Antibody mutations at a site on TusD

A leucine, set in a helix between a serine and a threonine, marks this site on the sulfurtransferase TusD from Gammaproteobacteria. The binder is an antibody Fv. Every structure and binding effect described here comes from prediction rather than measurement.

Target: MKLRYCLLVTGPAYGTQQASAAYQFALALLAAGHQLDSIFFYREGVLNGNQLSAPASDEFDLVRAWQRLAVDNQVALNVCVAAALRRGVIDGDEARNQGGEFANLQSGFALTGLGSLAEASLTCDRLVQF

Starting antibody: VH: QVQLQESGPGLVKPSETLSLTCTVSGFSVIGNYLHWVRQAPGKGLEWLGVIWDDVITYYNTPFTSRLTISVDTSKNQFSLKLSSVTAADTAVYYCARAEYRALDHWGQGTLVTVSS VL: EIVLTQSPDFQSVTPKEKVTITCRASQSVDEYLHWYQQKPDQSPKLLIKHASFLESGIPSRFSGSGSGTDFTLTINSLEAEDAATYYCQQQHSALYTFGQGTKLEIK

The predicted pose of the binder on its target:
Amino acid sequence: MKLRYCLLVTGPAYGTQQASAAYQFALALLAAGHQLDSIFFYREGVLNGNQLSAPASDEFDLVRAWQRLAVDNQVALNVCVAAALRRGVIDGDEARNQGGEFANLQSGFALTGLGSLAEASLTCDRLVQF
Amino acid sequence: QVQLQESGPGLVKPSETLSLTCTVSGFSVIGNYLHWVRQAPGKGLEWLGVIWDDVITYYNTPFTSRLTISVDTSKNQFSLKLSSVTAADTAVYYCARAEYRALDHWGQGTLVTVSS
Amino acid sequence: EIVLTQSPDFQSVTPKEKVTITCRASQSVDEYLHWYQQKPDQSPKLLIKHASFLESGIPSRFSGSGSGTDFTLTINSLEAEDAATYYCQQQHSALYTFGQGTKLEIK
Repeated sequence: MKLRYCLLVTGPAYGTQQASAAYQFALALLAAGHQLDSIFFYREGVLNGNQLSAPASDEFDLVRAWQRLAVDNQVALNVCVAAALRRGVIDGDEARNQGGEFANLQSGFALTGLGSLAEASLTCDRLVQF
Repeated sequence: QVQLQESGPGLVKPSETLSLTCTVSGFSVIGNYLHWVRQAPGKGLEWLGVIWDDVITYYNTPFTSRLTISVDTSKNQFSLKLSSVTAADTAVYYCARAEYRALDHWGQGTLVTVSS
Repeated sequence: EIVLTQSPDFQSVTPKEKVTITCRASQSVDEYLHWYQQKPDQSPKLLIKHASFLESGIPSRFSGSGSGTDFTLTINSLEAEDAATYYCQQQHSALYTFGQGTKLEIK
């Protein structure tokens, strides 16, 4: 039976294995023929959407890898808006609210609320947290 | 084997808070959709709400002001609190797990009577 | 809110007969319609998920069909143990809703 998955990522892009494990799980579920509807980035996971983050020279560039996965597989990358703002991850709208033009949210990610996570999770078959 | 078991007082006075606990075994309360459903005597099934970890809760509309569902990961339990109860809240209360959007495992149910 | 209306409310049935119960949704729920059996003084038991997928351990005399707004539960050769109340339930939206129930009794 093909399943619809959503992922919840709570660990940052670098310095731990939480987000890299989620990325490998996403590749595996897609390779198995399942559908990945969205990935929701919560708590420290919002740092996966920070385009200013740089991997160490020997680390995988996970922020760009998420963007590629989303484009290739039509996966929504949703970042908790409250958690992102609290951690200095902003989109263009928030940058303008602060009187500037510079945003650091990586292309392909969108700021969303916990209400959207609840709706998405209740309309997919499996939700897996990392 | 997957099991759910409701526990709590069978008698609650009007205006007080109904408090129930569901103890689960064979799976973790982490990473599963966990539900409360009730059934008034001689009536149909009424969905109360769902929790997923401590991140997502969603309550049936009539209960949004009175209902709290919470998880205790250390005890592998989740719970229901329904405040300001009346005789209309007398029912058998079930906890259940959802998989593939369907409630695939249910507890045995516990009758709660709201009476003076 | 999506309302599920079952028919009939009650049916007195004879063993070995074919029994059909219907569930109609007030708006499309696609295939996200599930069927439960509840015997007296017991908790509900999942029979069929996603309109037509039989749950593990359920006898093959039970089957489900339909999509969108009109769904059917069929018992192809009724047995005495099938006397129970049957509920449909949808989860197309975030809110779970149940039909009002169909009670089957043995003649």

Numbering runs sequentially along each chain. Antibody residues are labelled heavy or light, and all others belong to the target. Each mutant is built on and compared with the current lead, initially the starting antibody.

Mutant 1. Changing heavy valine 55 to isoleucine, in CDR-H2, gives a variant predicted to outperform the starting antibody. The start cannot be placed reliably on the target, whereas heavy Ile55 now rests against Tyr42 on a target strand. The extra carbon plausibly helps it reach that ring. This mutant becomes the current lead.

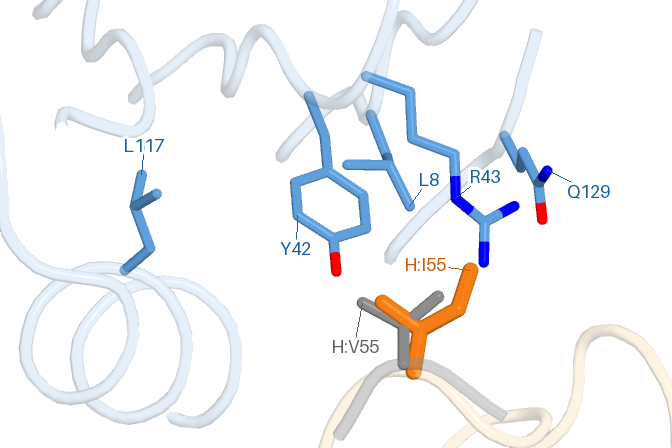
Heavy valine 55 to isoleucine, with the old side chain gray, the new one orange, and target residues including Tyr42 and Arg43 blue. Here and below, any dashes link polar atoms that lie close in one sampled model; the text follows the consensus of the predictions, so the two can differ.

Mutant 2. With light tyrosine 32 changed to leucine, in CDR-L1, the antibody's hold is expected to loosen greatly. The tyrosine hydrogen bonds to Arg4, which a leucine side chain cannot do, and the mutant has no dependable binding orientation. A polar partner for Arg4 may matter here, and the tyrosine stays.

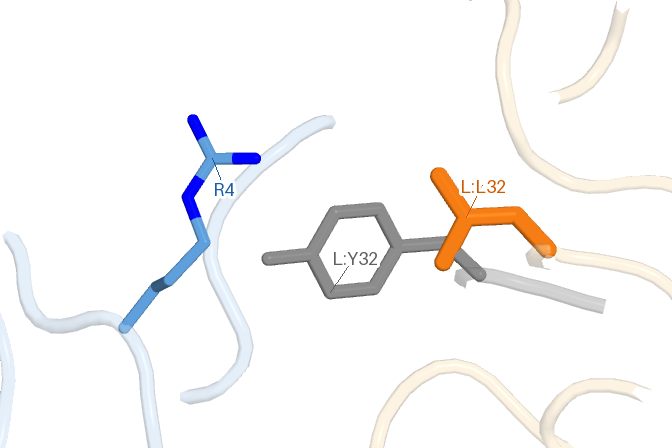
Light tyrosine 32 to leucine, beside target Arg4.

Mutant 3. According to the model, heavy tyrosine 33 to lysine, in CDR-H1, likely diminishes binding severely. The tyrosine lies against Leu122 and Leu127 and hydrogen bonds to the Ser121 backbone; with lysine, no convincing complex emerges. A flexible, charged side chain probably suits those leucines poorly. The mutation is dropped.

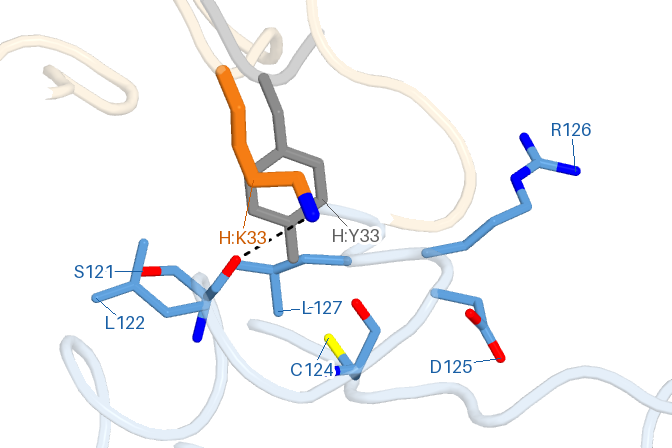
Heavy tyrosine 33 to lysine, near target Ser121, Leu122 and Leu127.

Mutant 4. After light glutamine 91 to threonine, in CDR-L3, predicted affinity improves. Glutamine only grazes Thr123, and threonine only grazes Leu122. Elsewhere, light Tyr96 gains a hydrogen bond to the Leu122 backbone, while heavy Arg101 stops packing against Asp125. The benefit may be indirect, with the shorter side chain letting its neighbors settle. The mutation is carried forward.

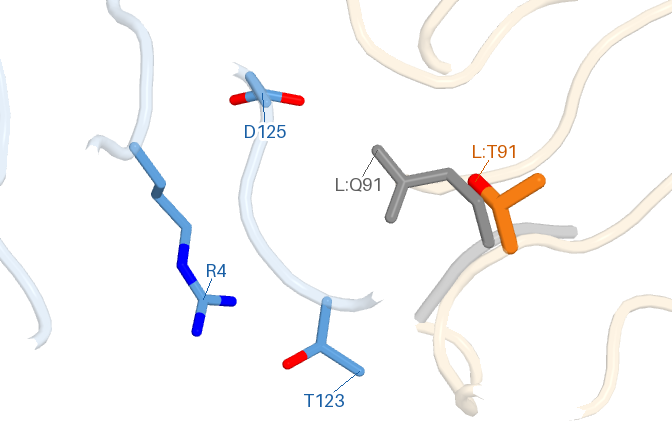
Light glutamine 91 to threonine, near target Arg4, Thr123 and Asp125.

Mutant 5. Light phenylalanine 53 to tyrosine, in CDR-L2, gives modelled binding that roughly parallels the current lead. Either ring lies against Met1, so the added hydroxyl seems to offer little. Heavy Arg101 regains its packing against Asp125 without evident benefit. Phenylalanine stays.

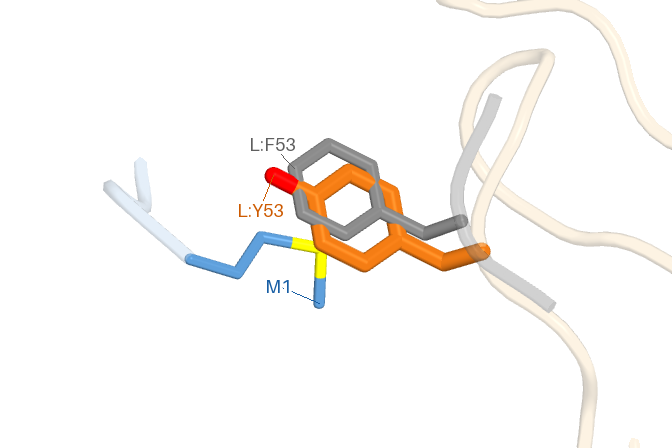
Light phenylalanine 53 to tyrosine, beside target Met1.

Mutant 6. With heavy tyrosine 33 changed to phenylalanine, the hold is predicted to tighten. Removing the hydroxyl costs the hydrogen bond to the Ser121 backbone, but the ring still meets Ser121, Leu122 and Leu127, and heavy Arg101 gains a hydrogen bond to the Cys124 backbone. Taken with the lysine result, this suggests that the nonpolar ring is what counts here. The mutation joins the current lead.

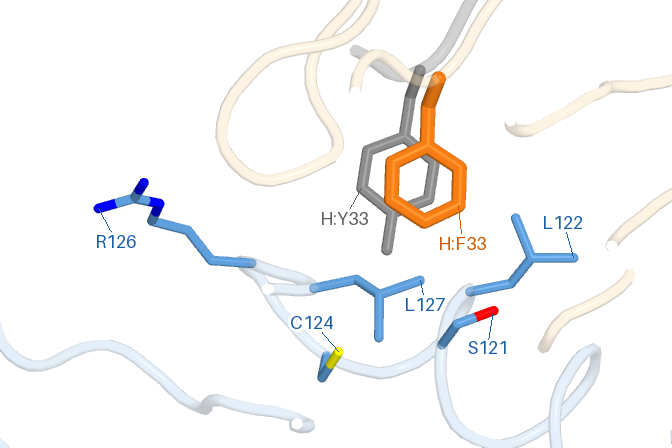
Heavy tyrosine 33 to phenylalanine, near target Ser121, Leu122, Cys124 and Leu127.

Mutant 7. The model indicates that light phenylalanine 53 to tyrosine, made on the updated lead, likely has little effect on binding. Both side chains again contact Met1, consistent with the ring doing the work against this nonpolar neighbor. The current lead is unchanged.

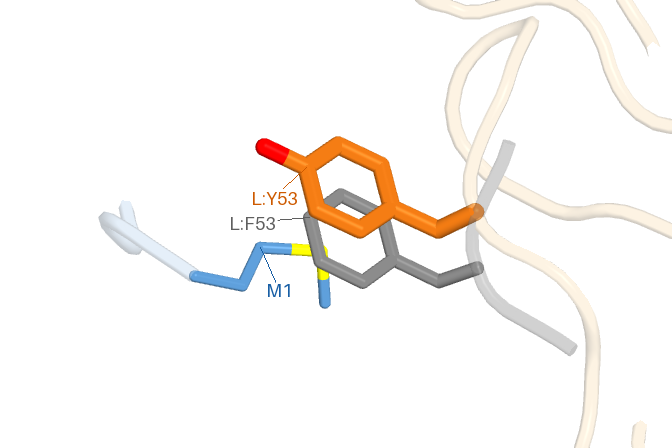
Light phenylalanine 53 to tyrosine, with target Met1.

Mutant 8. After heavy valine 50 to isoleucine, in CDR-H2, computed affinity is reduced. Both residues touch Leu122, but heavy Phe33 loses its own contact with that leucine, heavy Arg101 loses its bond to the Cys124 backbone, and light Ala94 parts from Glu119. One more carbon apparently crowds an already snug spot. Valine is retained.

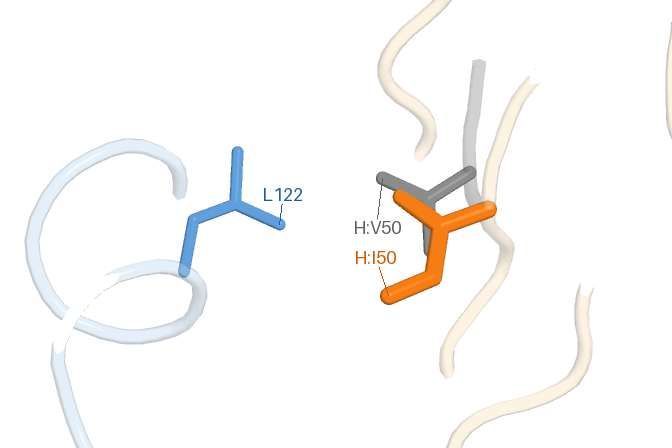
Heavy valine 50 to isoleucine, beside target Leu122.

Mutant 9. Heavy isoleucine 55 to threonine is predicted to underperform the current lead. Packing against Tyr42 gives way to a glancing contact with Arg43. Threonine, like the original valine, is shorter than isoleucine, and it is also polar, so it probably covers the aromatic ring poorly. Isoleucine stays.

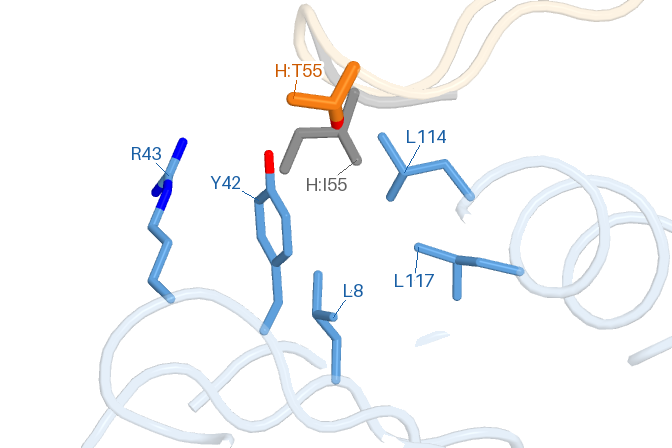
Heavy isoleucine 55 to threonine, near target Tyr42 and Arg43.

Mutant 10. With heavy tryptophan 52 changed to phenylalanine, in CDR-H2, the hold is expected to loosen. Tryptophan spans the strand residues Leu8, Leu127 and Gln129, while the smaller ring reaches only Leu127. Arg43 gains a salt bridge with heavy Asp54 and packing from heavy Ile55, but these apparently do not compensate. The mutation is set aside.

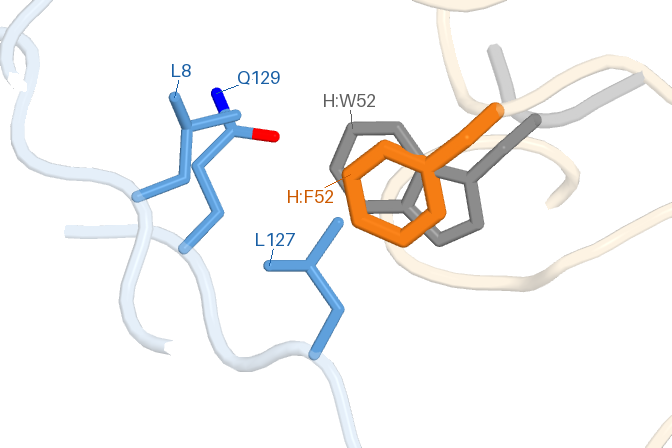
Heavy tryptophan 52 to phenylalanine, near target Leu8, Leu127 and Gln129.

Mutant 11. By the model's account, heavy tryptophan 52 to valine likely diminishes binding sharply. Valine also keeps only Leu127 of the three partners. The decline from tryptophan through phenylalanine to valine suggests that this surface rewards a broad, flat side chain. Tryptophan remains.

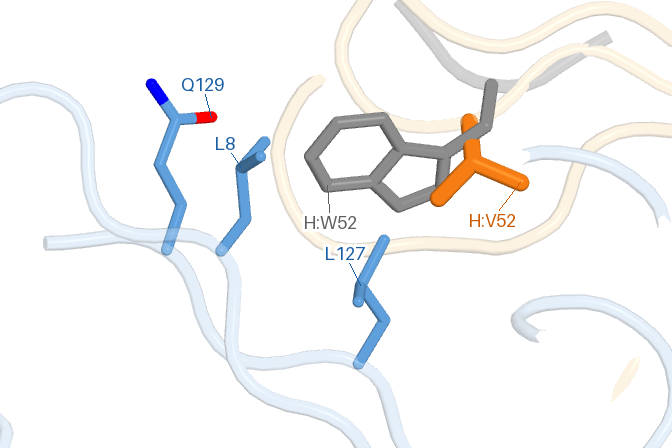
Heavy tryptophan 52 to valine, near target Leu8, Leu127 and Gln129.

Mutant 12. After heavy arginine 101 to histidine, in CDR-H3, predicted affinity falls steeply. Although close to the like-charged Arg4, the arginine lies along Thr123, Cys124 and Asp125, hydrogen bonding to the first two backbones and forming a salt bridge with the aspartate. Histidine bonds to the Ser121 and Cys124 backbones and touches Leu122, but is shorter and mostly neutral, and makes no salt bridge. Light His50 also loses Met1 and Asp125, while heavy Tyr100 gains a hydrogen bond to Arg126. Releasing Asp125 is a likely cause of the drop, and arginine stays.

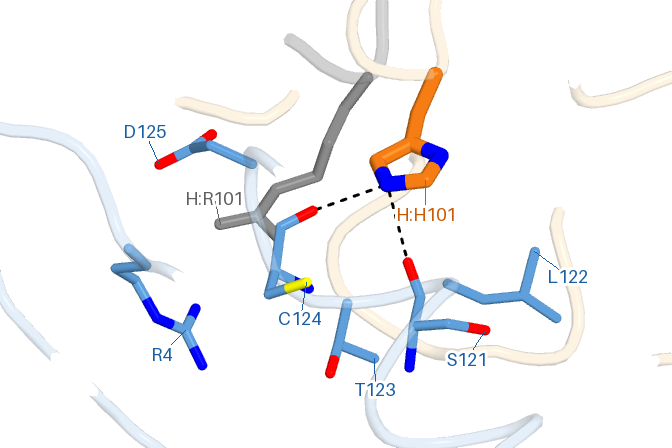
Heavy arginine 101 to histidine, near target Arg4 and Ser121 through Asp125.

Mutant 13. Light tyrosine 32 to aspartate gives computed binding about level with the current lead. In this background the tyrosine only brushes Arg4 and Asp125, whereas aspartate forms a salt bridge with Arg4. The cost of stripping water from the charges may cancel that gain. The mutation is not kept.

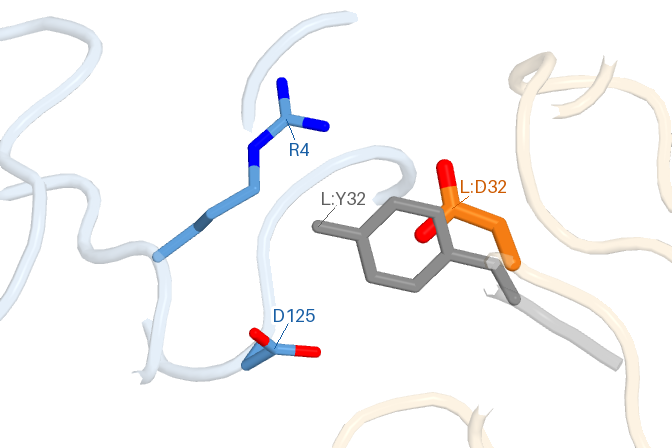
Light tyrosine 32 to aspartate, near target Arg4 and Asp125.

Mutant 14. With heavy tyrosine 100 changed to asparagine, in CDR-H3, the hold is predicted to stay about the same. Tyrosine contacts Met1, Leu3 and Arg126, and asparagine only Leu3. The large ring therefore seems to bring little net benefit. The current lead stands.

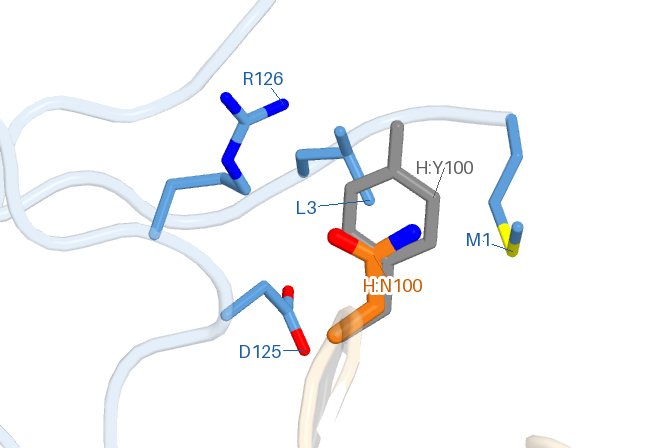
Heavy tyrosine 100 to asparagine, near target Met1, Leu3 and Arg126.

Mutant 15. In the model, light tyrosine 32 to leucine, now made on the current lead, likely weakens binding greatly. The faint contacts with Arg4 and Asp125 give way to no lasting contact. Light His50 loses its hydrogen bond to Asp125 and light Phe53 leaves Met1, although Arg126 gains a salt bridge with heavy Glu99 and a hydrogen bond from heavy Tyr100. Since aspartate is tolerated, a wholly nonpolar residue beside these charges may be what unsettles the light chain. Tyrosine stays.

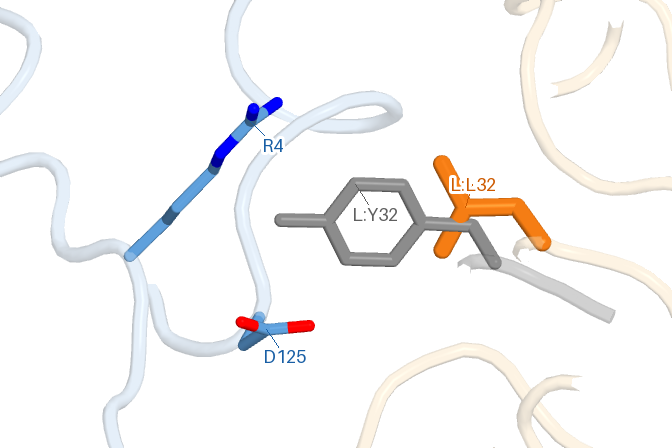
Light tyrosine 32 to leucine, near target Arg4 and Asp125.

Mutant 16. After heavy tyrosine 100 to leucine, predicted affinity improves. Leucine gives up Met1 but keeps Leu3 and, unlike asparagine, Arg126. A compact hydrophobic side chain may fit better against Leu3 and the arginine's aliphatic stem, though the contacts alone do not explain the gain. The mutation is kept.

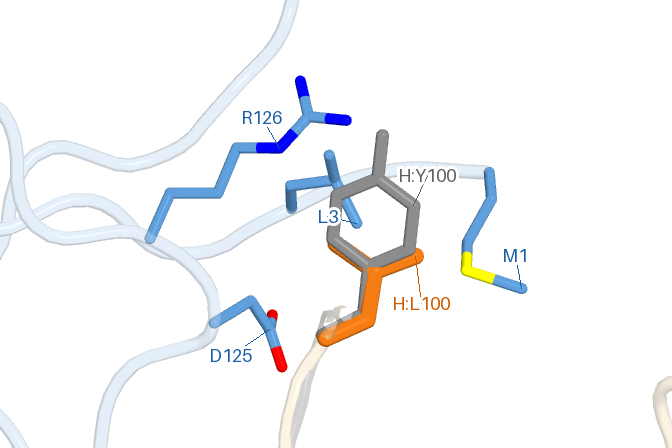
Heavy tyrosine 100 to leucine, near target Met1, Leu3 and Arg126.

The best design overall combines heavy valine 55 to isoleucine, light glutamine 91 to threonine, heavy tyrosine 33 to phenylalanine and heavy tyrosine 100 to leucine. It is predicted to bind far better than the start, with a confidently modelled interface.

Final antibody: VH: QVQLQESGPGLVKPSETLSLTCTVSGFSVIGNFLHWVRQAPGKGLEWLGVIWDDIITYYNTPFTSRLTISVDTSKNQFSLKLSSVTAADTAVYYCARAELRALDHWGQGTLVTVSS VL: EIVLTQSPDFQSVTPKEKVTITCRASQSVDEYLHWYQQKPDQSPKLLIKHASFLESGIPSRFSGSGSGTDFTLTINSLEAEDAATYYCQQTHSALYTFGQGTKLEIK

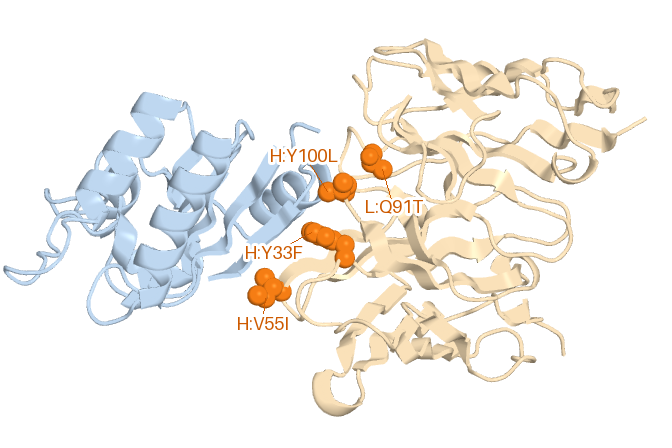
The final complex, with the target pale blue, the antibody pale orange, and side chains that differ from the start as orange spheres.

For this target, the predictions favor a close nonpolar fit around Leu122, built from heavy Phe33, heavy Val50, heavy Tyr58, light Ala94 and light Tyr96, with the small light Thr91 nearby. On the strands, they favor the broad ring of heavy Trp52 across Leu8, Leu127 and Gln129, and the reach of heavy Ile55 toward Tyr42. Asp125 is best met by the long, positive heavy Arg101 and a hydrogen bond from light His50. Leu3 and Arg126 suit the aliphatic heavy Leu100, and Met1 accepts either phenylalanine or tyrosine at light 53.

The changes to avoid, by the same predictions, are lysine at heavy 33, extra bulk at heavy 50, smaller side chains at heavy 52 or heavy 55, histidine at heavy 101, and leucine at light 32, where a side chain with a polar group fares better beside Arg4.